# A nanobody against a HicB-like antitoxin

Where β-strands lie beside a helix, a binder faces a mixed chemical problem: backbone groups, hydrophobic side chains and glutamates all share one surface, and covering any polar group costs it its water. The site studied here was of this kind, on a HicB-like antitoxin domain-containing protein from Acidobacteriota. The binder was a 126-residue nanobody, numbered sequentially rather than by an antibody scheme. All structures and outcomes below were computed, and none was measured.

Target sequence: MPKAKKTYSYQINVVPEKEGGYTVLVPSLPGCISYGASVEEAAANAREAIELHLENLAAHKEPIPDGNDSVCIFTTLVQVTPSHV

Starting nanobody: QVQLQESGGGLVQAGGSLRLSCAASGNSFRFMPYGWYRQAPGKERELVASIIPDGTTEYADSVKGRFTISRDNAKNTVYLQMNSLKPEDTAVYYCAAGKFYFAGFGGLGEKYVSYWGQGTQVTVSS

Predicted complex (target, then binder):
Amino acid sequence: MPKAKKTYSYQINVVPEKEGGYTVLVPSLPGCISYGASVEEAAANAREAIELHLENLAAHKEPIPDGNDSVCIFTTLVQVTPSHV
Amino acid sequence: QVQLQESGGGLVQAGGSLRLSCAASGNSFRFMPYGWYRQAPGKERELVASIIPDGTTEYADSVKGRFTISRDNAKNTVYLQMNSLKPEDTAVYYCAAGKFYFAGFGGLGEKYVSYWGQGTQVTVSS
Repeated sequence: MPKAKKTYSYQINVVPEKEGGYTVLVPSLPGCISYGASVEEAAANAREAIELHLENLAAHKEPIPDGNDSVCIFTTLVQVTPSHV
Repeated sequence: QVQLQESGGGLVQAGGSLRLSCAASGNSFRFMPYGWYRQAPGKERELVASIIPDGTTEYADSVKGRFTISRDNAKNTVYLQMNSLKPEDTAVYYCAAGKFYFAGFGGLGEKYVSYWGQGTQVTVSS
């Protein structure tokens, strides 16, 4: 039986740009940066970029991050009223 | 989509200088990596220089110290300044652009190119 191919999961951070479109950062692959005109396009470009990055790591026999950063993330706002601004 | 138009090619004497320009269309210029490729007759196309959005550059060993890539976001234009030209630099020069890049790895490998220009001829005579 052929061995099942390992699947990796990576969190992506999709950042809207003021001129339009979206930049995608990959926290566990800090040099991997993508752009797309829509969220869907940006995510697709990020997938392609991540796949190529992993292939390059493997070709150079470097460790591939496991993607275990799929931890629960909570985002909130803190309001502040500084005394001296 | 992005369209790339090169200009500035021509005939130049060895030791001379030439500046190539690549005008990019579309509204995503400042977010994209760019590079210049060249192809001499009978040779495979090779990466000459690349620049990513944070300004990091990379050069082929054969052009280091002689060529400089730069970008002007106000004009949506990428430049290749070519100094101390040699007959071996004779080629069709292509502007290339991608949709993603890797910080710390300034190269724009051919796998990562999404858009190509039509090319401009550079000829360096002895």

In the starting model, the nanobody's CDR3 ran along a target strand, making backbone hydrogen bonds to Gly31, Ile33 and Tyr35, while CDR1 reached toward the target's Glu17 and Glu19. Each step was made on the best design so far, called the reference, and compared with it. Substitutions always refer to the nanobody.

## Step 1: K99L

Lys99 of CDR3, which lay against the target's Asn45 and bonded backbone to backbone with its Tyr35, became leucine. Swapped into the reference, K99L impaired predicted binding and was dropped. The variant could not be placed reliably, but a branched hydrocarbon may be a poor neighbour for the polar Asn45.

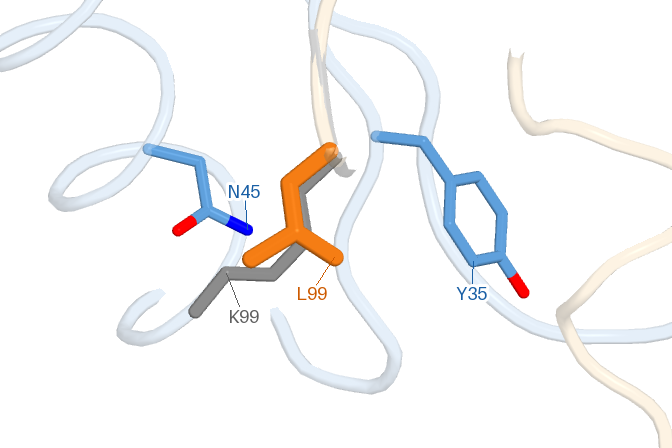
K99L near target Tyr35 and Asn45, with the old side chain gray, the new one orange and target residues blue. Throughout, dashed lines are the polar contacts of just the one model drawn; only those that persist from model to model count as bonds in the text.

## Step 2: R30T, F31W, F100P and Y112G

In CDR1, Arg30 formed a salt bridge with target Glu19, and Phe31 rested on target Glu17 and Tyr35. In CDR3, Phe100 sat among the target's Ser34, Glu48, Ala49 and Leu52, and Tyr112 also met that leucine. The computed verdict on replacing all four was a loss, and the reference stood. No dependable complex emerged. Proline may have distorted the paired strand, though the blame cannot be divided.

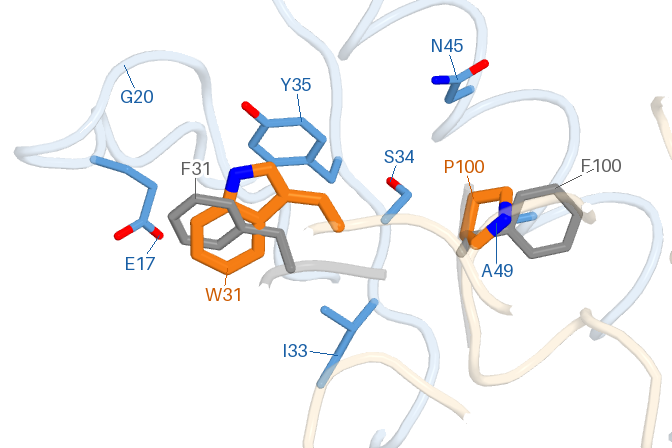
F100P and F31W, with target residues including Glu17, Ser34, Tyr35 and Ala49.

## Step 3: R30Y, K99S, F100L and F102P

Besides Arg30, Lys99 and Phe100, this step replaced Phe102, which lay against target Cys32 and His53. Carrying these substitutions, the nanobody was expected to attach less firmly, and they were discarded. Its position was uncertain, perhaps because so much of the CDR3 contact surface had changed at once.

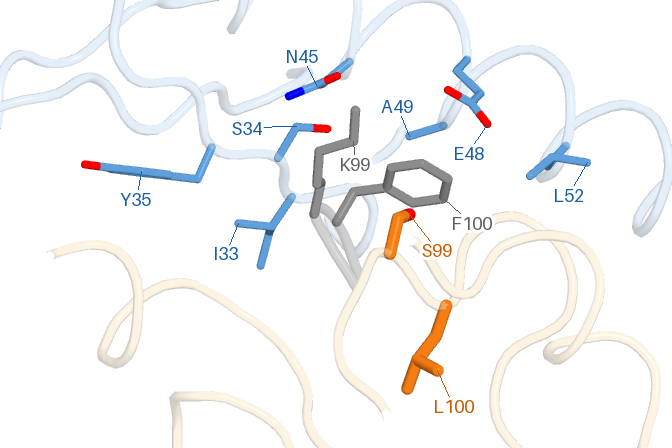
F100L and K99S, with the variant laid onto the earlier design's pose near target Tyr35, Asn45, Glu48 and Leu52.

## Step 4: F100G, F102R, K111G and S114D

Both phenylalanines facing the target helix were replaced, along with Lys111, which grazed target Leu52, and Ser114, which had no lasting contact. Afterwards, the modelled hold was looser than the reference's, so nothing was kept. The complex was poorly defined. Exchanging two aromatic rings for a gap and a charge plausibly cost hydrophobic burial.

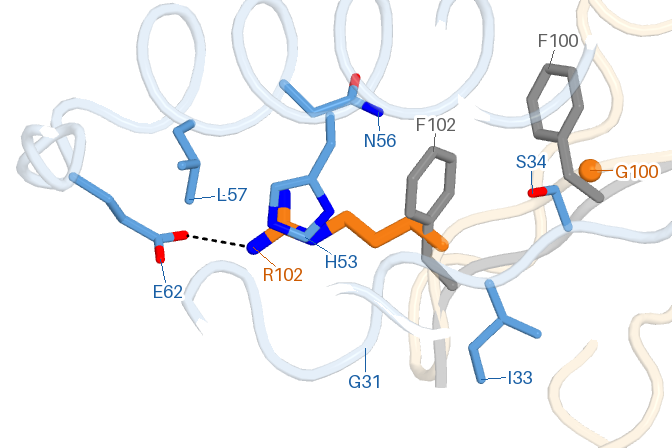
F102R and F100G, with target residues including Ile33, Ser34, His53 and Asn56.

## Step 5: R30Y, F31L and Y101R

The CDR1 contacts of Arg30 and Phe31 were changed together with Tyr101, which met target Ile33 through both side chain and backbone. Once these substitutions were made, the predicted interaction was undermined, and the reference stayed. With no trustworthy arrangement to inspect, none could be singled out.

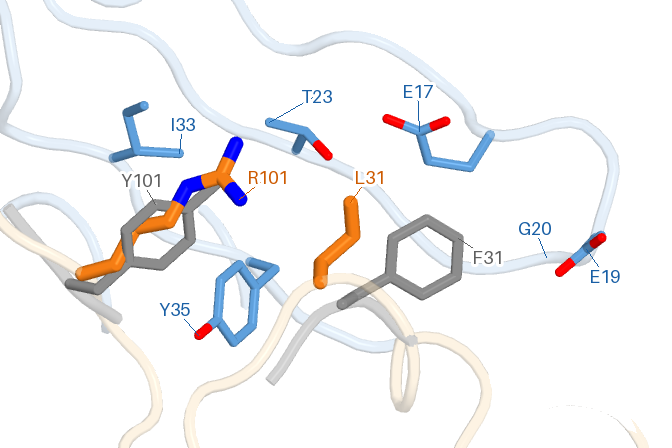
F31L and Y101R, with target residues including Glu17, Glu19, Ile33 and Tyr35.

## Step 6: F100I, Y101W and Y112D

Phe100 and Tyr112 both touched target Leu52, while Tyr101 lay on target Ile33. Introduced into the reference, their replacements weakened computed binding and were rejected. The model did not settle on a binding mode. Altered shapes along the strand, or a carboxylate near the target's leucine, could have contributed.

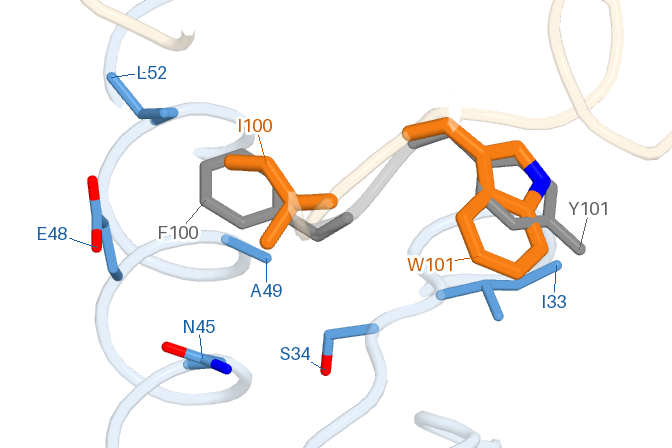
F100I and Y101W, with target residues including Ile33, Ser34, Ala49 and Leu52.

## Step 7: F102N

Phe102, against target Cys32 and His53, became asparagine. The predicted verdict was a gain, and this became the reference. Asn102 hydrogen-bonded to target His53. That bond may have helped, or the ring may simply have been too bulky for the space.

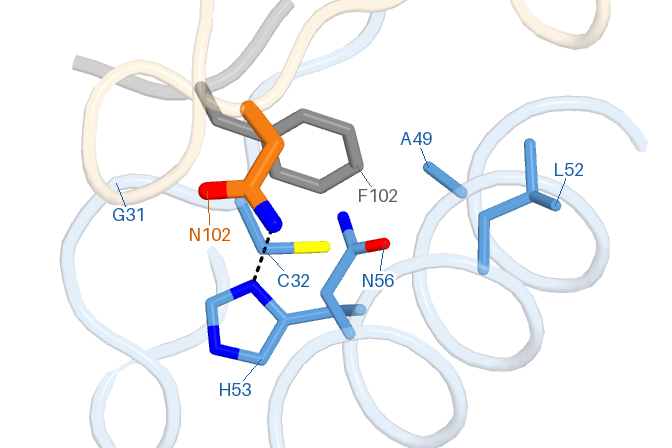
F102N, with target residues including Cys32, Leu52 and His53.

## Step 8: N102L and Y112A

Asn102, bonded to target His53, became leucine. Tyr112, which now both touched target Leu52 and hydrogen-bonded to target Asn56, became alanine. With this pair, the nanobody was predicted to attach far more firmly, and both were carried forward.

Leu102 nestled among the target's Cys32, Ala49, Leu52 and His53, while Ala112 made no persistent contact. The nanobody also shifted. Its Pro33 met target Tyr35, and its Lys99 gained a salt bridge with target Glu48. In exchange, Ser28 left target Tyr35, the Tyr101 side chain left target Ile33, and Lys111 lost a salt bridge with target Glu55. Leucine probably suited this largely nonpolar pocket, but removing the tyrosine may also have allowed the new seating.

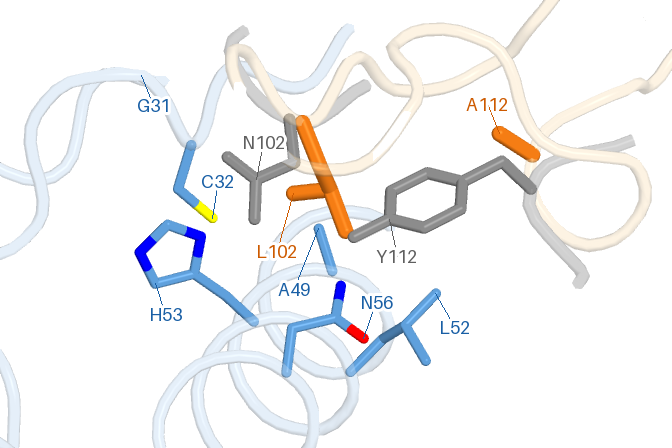
N102L and Y112A, with target residues including Cys32, Ala49, Leu52, His53 and Asn56.

## Step 9: S28T and F105L

Ser28 only brushed target Glu19, whereas Phe105 lay across the target helix at His53, Asn56, Leu57 and His60. After both were replaced, the modelled grip was far looser than the reference's, and the pair was dropped.

Thr28 reached target Tyr35, but Leu105 had no stable partner. The nanobody moved again: Phe31 met target Glu19, and Tyr101 and Lys111 recovered their earlier contacts, while Pro33 and Lys99 lost those just gained. Losing the broad ring at 105 was the likelier cause, though it was not tested alone.

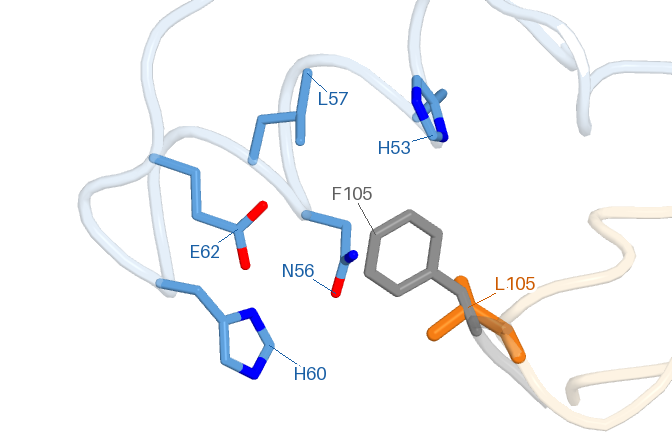
F105L, with target His53, Asn56, Leu57, His60 and Glu62.

## Step 10: R30Y, I52T, T56S and A103S

Arg30 was paired with target Glu19, and Ala103 lay against target Gly31 with a backbone hydrogen bond. In CDR2, Ile52 skimmed target Ile33 and Tyr35, and Thr56 had no regular contact. With all four replaced, the predicted interaction was strengthened, giving a new reference.

Tyr30 stayed against target Glu19 without the salt bridge, and Ser103 kept the alanine's contacts. Thr52 only grazed target Tyr35, and Ser56 remained free. These contacts did not explain the gain.

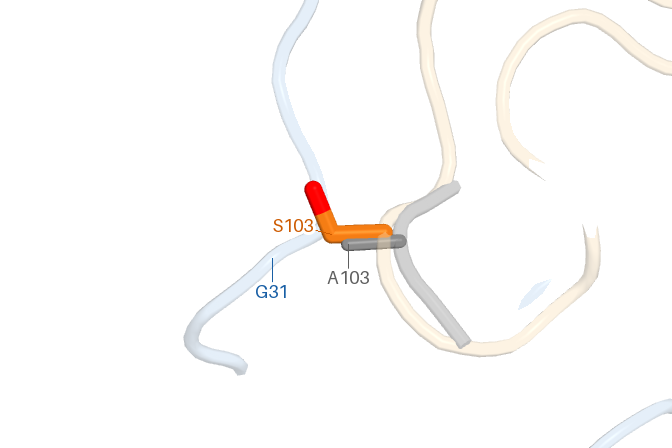
A103S beside target Gly31.

## Step 11: F31L

Phe31, by now resting on target Gly21, Gly36 and Ala37, became leucine. Placed in the reference, F31L left predicted binding about the same and was not retained. Leu31 touched target Gly21, Tyr35 and Gly36, and the nanobody's Tyr30 gained hydrogen bonds to the backbone of target Glu19 and Gly20. A ring seemed dispensable at 31, perhaps because its neighbour compensated.

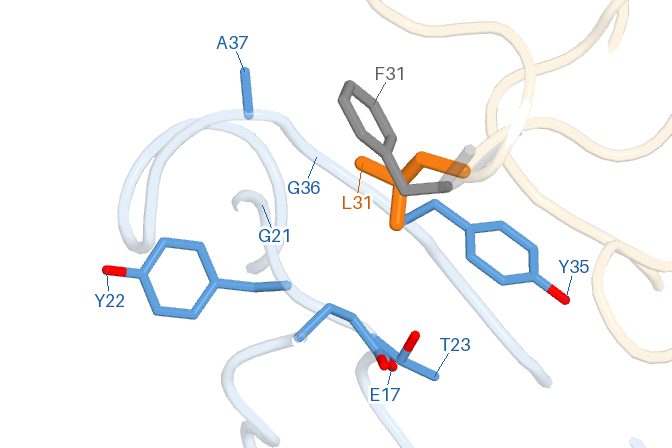
F31L, with target residues including Gly21, Tyr35, Gly36 and Ala37.

## Step 12: Y101T

Tyr101, whose only steady contact was its backbone bond to target Ile33, became threonine. The computed verdict was a large loss, so tyrosine stayed. Thr101 kept the same bond, leaving the result unexplained by the contacts. The ring may have supported the shape of CDR3.

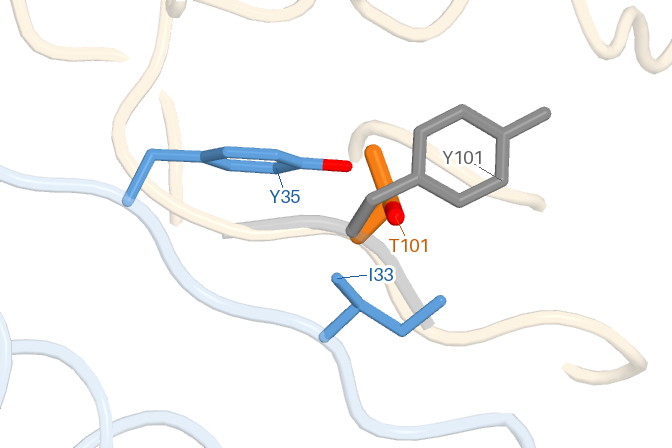
Y101T, with target Ile33 and Tyr35.

## Step 13: Y30R, F31N and S103A

Tyr30 lay against target Glu19, Phe31 on target Gly21, Gly36 and Ala37, and Ser103 on target Gly31. Carrying the three substitutions, the nanobody was expected to attach more firmly, and it became the reference.

Arg30 restored the salt bridge to target Glu19, and Ala103 kept the serine's contacts. Asn31 hydrogen-bonded to target Thr23 and the backbone of target Tyr22. Polar pairing plausibly suited this region, although no substitution was isolated.

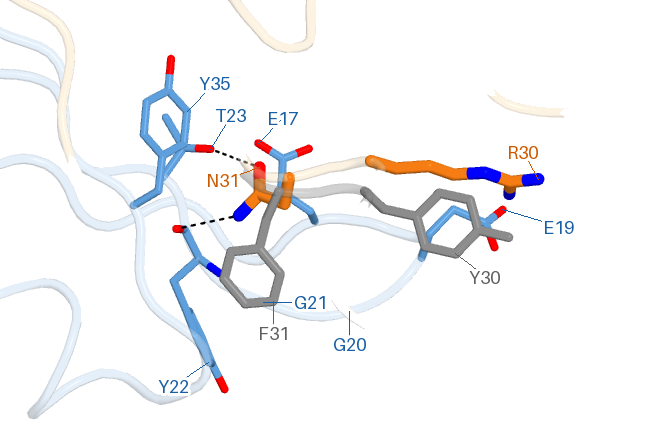
F31N and Y30R, with target residues including Glu19, Tyr22 and Thr23.

## Step 14: K99Q

Lys99, which met target Tyr35 and Asn45 and paired with target Glu48, became glutamine. After K99Q, the modelled hold was looser than the reference's, and lysine was kept. Gln99 preserved the other contacts but lost the salt bridge, suggesting that charge mattered. Leucine had also fared worse, before that bridge appeared, so lysine's long, flexible shape may have counted too.

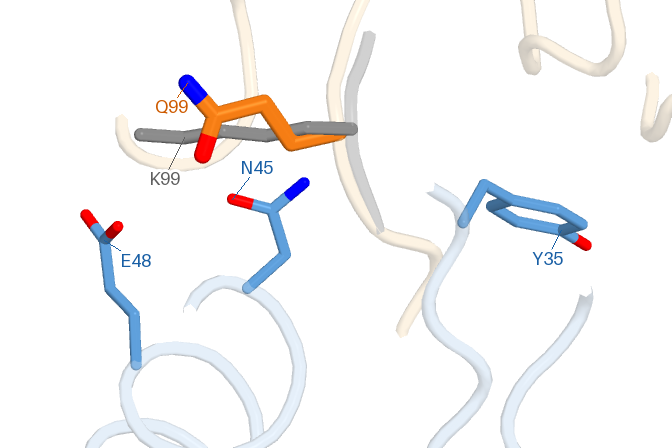
K99Q, with target Tyr35, Asn45 and Glu48.

## Step 15: K99N, Y101F, L102V and A103G

Lys99, Tyr101 and Ala103 supplied the backbone bonds to the target strand, and Leu102 filled the pocket by target Cys32. Once they were replaced, the predicted interaction was severely undermined, and the variant was discarded. It could not be positioned with confidence. Lost charge, a shorter pocket residue and a more flexible backbone were all possible causes.

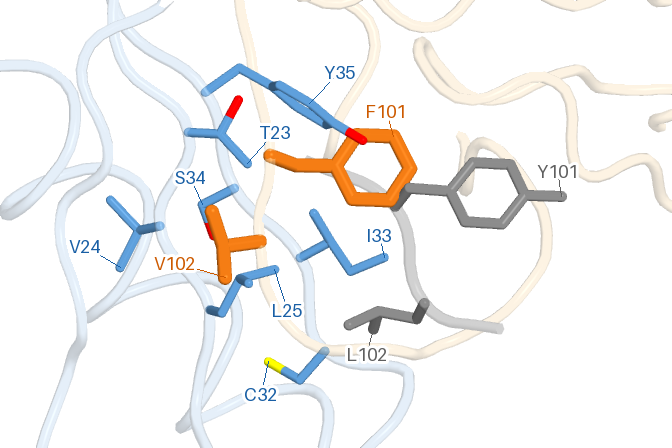
L102V and Y101F, with the variant laid onto the earlier design's pose near target Cys32, Ile33, Ser34 and Tyr35.

## Step 16: N31H, F100L, Y101Q and K111F

Asn31 bonded to target Tyr22 and Thr23, and Tyr101 to target Ile33, while Phe100 and Lys111 both touched target Leu52. Swapped into the reference, these substitutions greatly impaired computed binding and were dropped. No reliable structure resulted, but losing the ring at 101 echoed step 12.

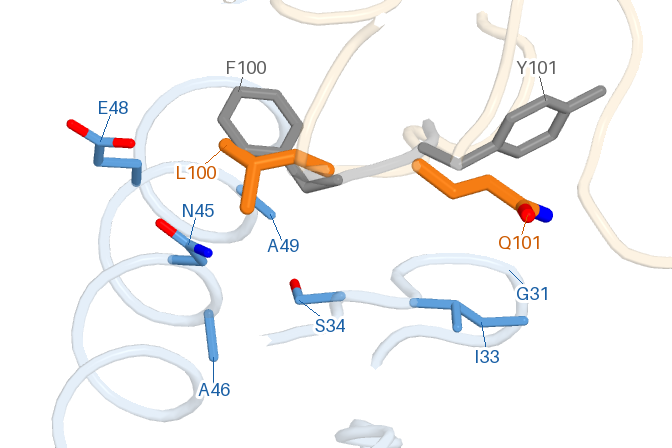
F100L and Y101Q, with target residues including Ile33, Ser34, Glu48 and Ala49.

## Step 17: N31R, F100L, L102D and A103G

This step replaced the hydrogen-bonding Asn31, the helix-facing Phe100 and Leu102, and Ala103 beside target Gly31. The predicted verdict was a large loss, and the reference stood. The binding mode was unresolved. Burying aspartate in a mostly nonpolar pocket would be costly, though the other substitutions may have contributed.

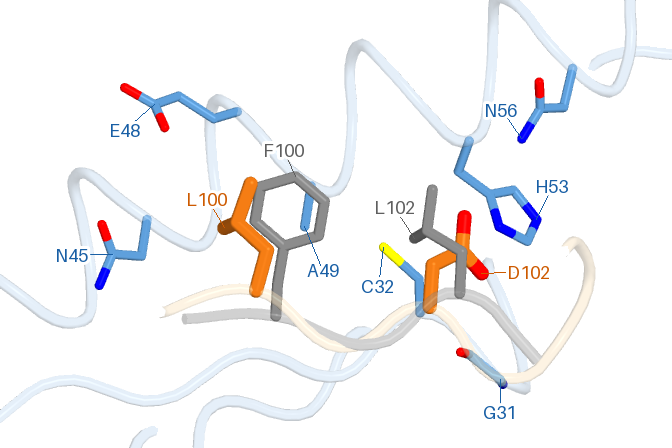
F100L and L102D, with target residues including Cys32, Glu48, Ala49 and His53.

## The resulting design

The best design came from step 13. It differed from the start by F31N, I52T, T56S, F102L and Y112A, was predicted to bind far better, and had a confidently modelled interface.

Final nanobody: QVQLQESGGGLVQAGGSLRLSCAASGNSFRNMPYGWYRQAPGKERELVASITPDGSTEYADSVKGRFTISRDNAKNTVYLQMNSLKPEDTAVYYCAAGKFYLAGFGGLGEKAVSYWGQGTQVTVSS

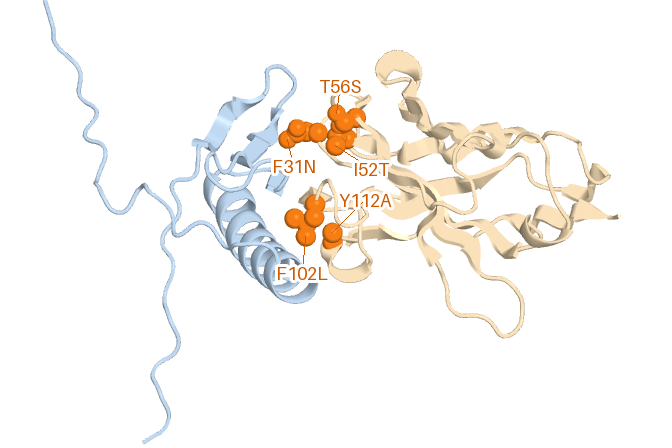
The final complex, with the target pale blue, the nanobody pale orange and side chains that differ from the start as orange spheres.

## What this target wants from a binder

The predictions favored a CDR3 whose backbone paired with target Gly31, Ile33 and Tyr35 while hydrophobic side chains covered the adjoining helix. The nanobody's Phe100 sat by target Ala49 and Leu52, Leu102 in the pocket between target Cys32 and His53, and Phe105 toward target Leu57 and His60. Tyrosine was favored over threonine at 101 despite its sparse contacts. A small residue sufficed at 112, and either alanine or serine fitted at 103.

Around that core, the favored design put positive charge on Lys99 and Arg30, opposite target Glu48 and Glu19, although tyrosine was tolerated at 30. Its Asn31 bonded to target Tyr22 and Thr23, and its Pro33 and Pro53 rested on target Tyr35.

The clearest things to avoid, by these predictions, were neutralizing Lys99 and trading Tyr101 for a small residue. Replacing Phe100, shrinking Phe105, or putting proline or a charge at 102 also accompanied predicted losses every time, though always alongside other substitutions.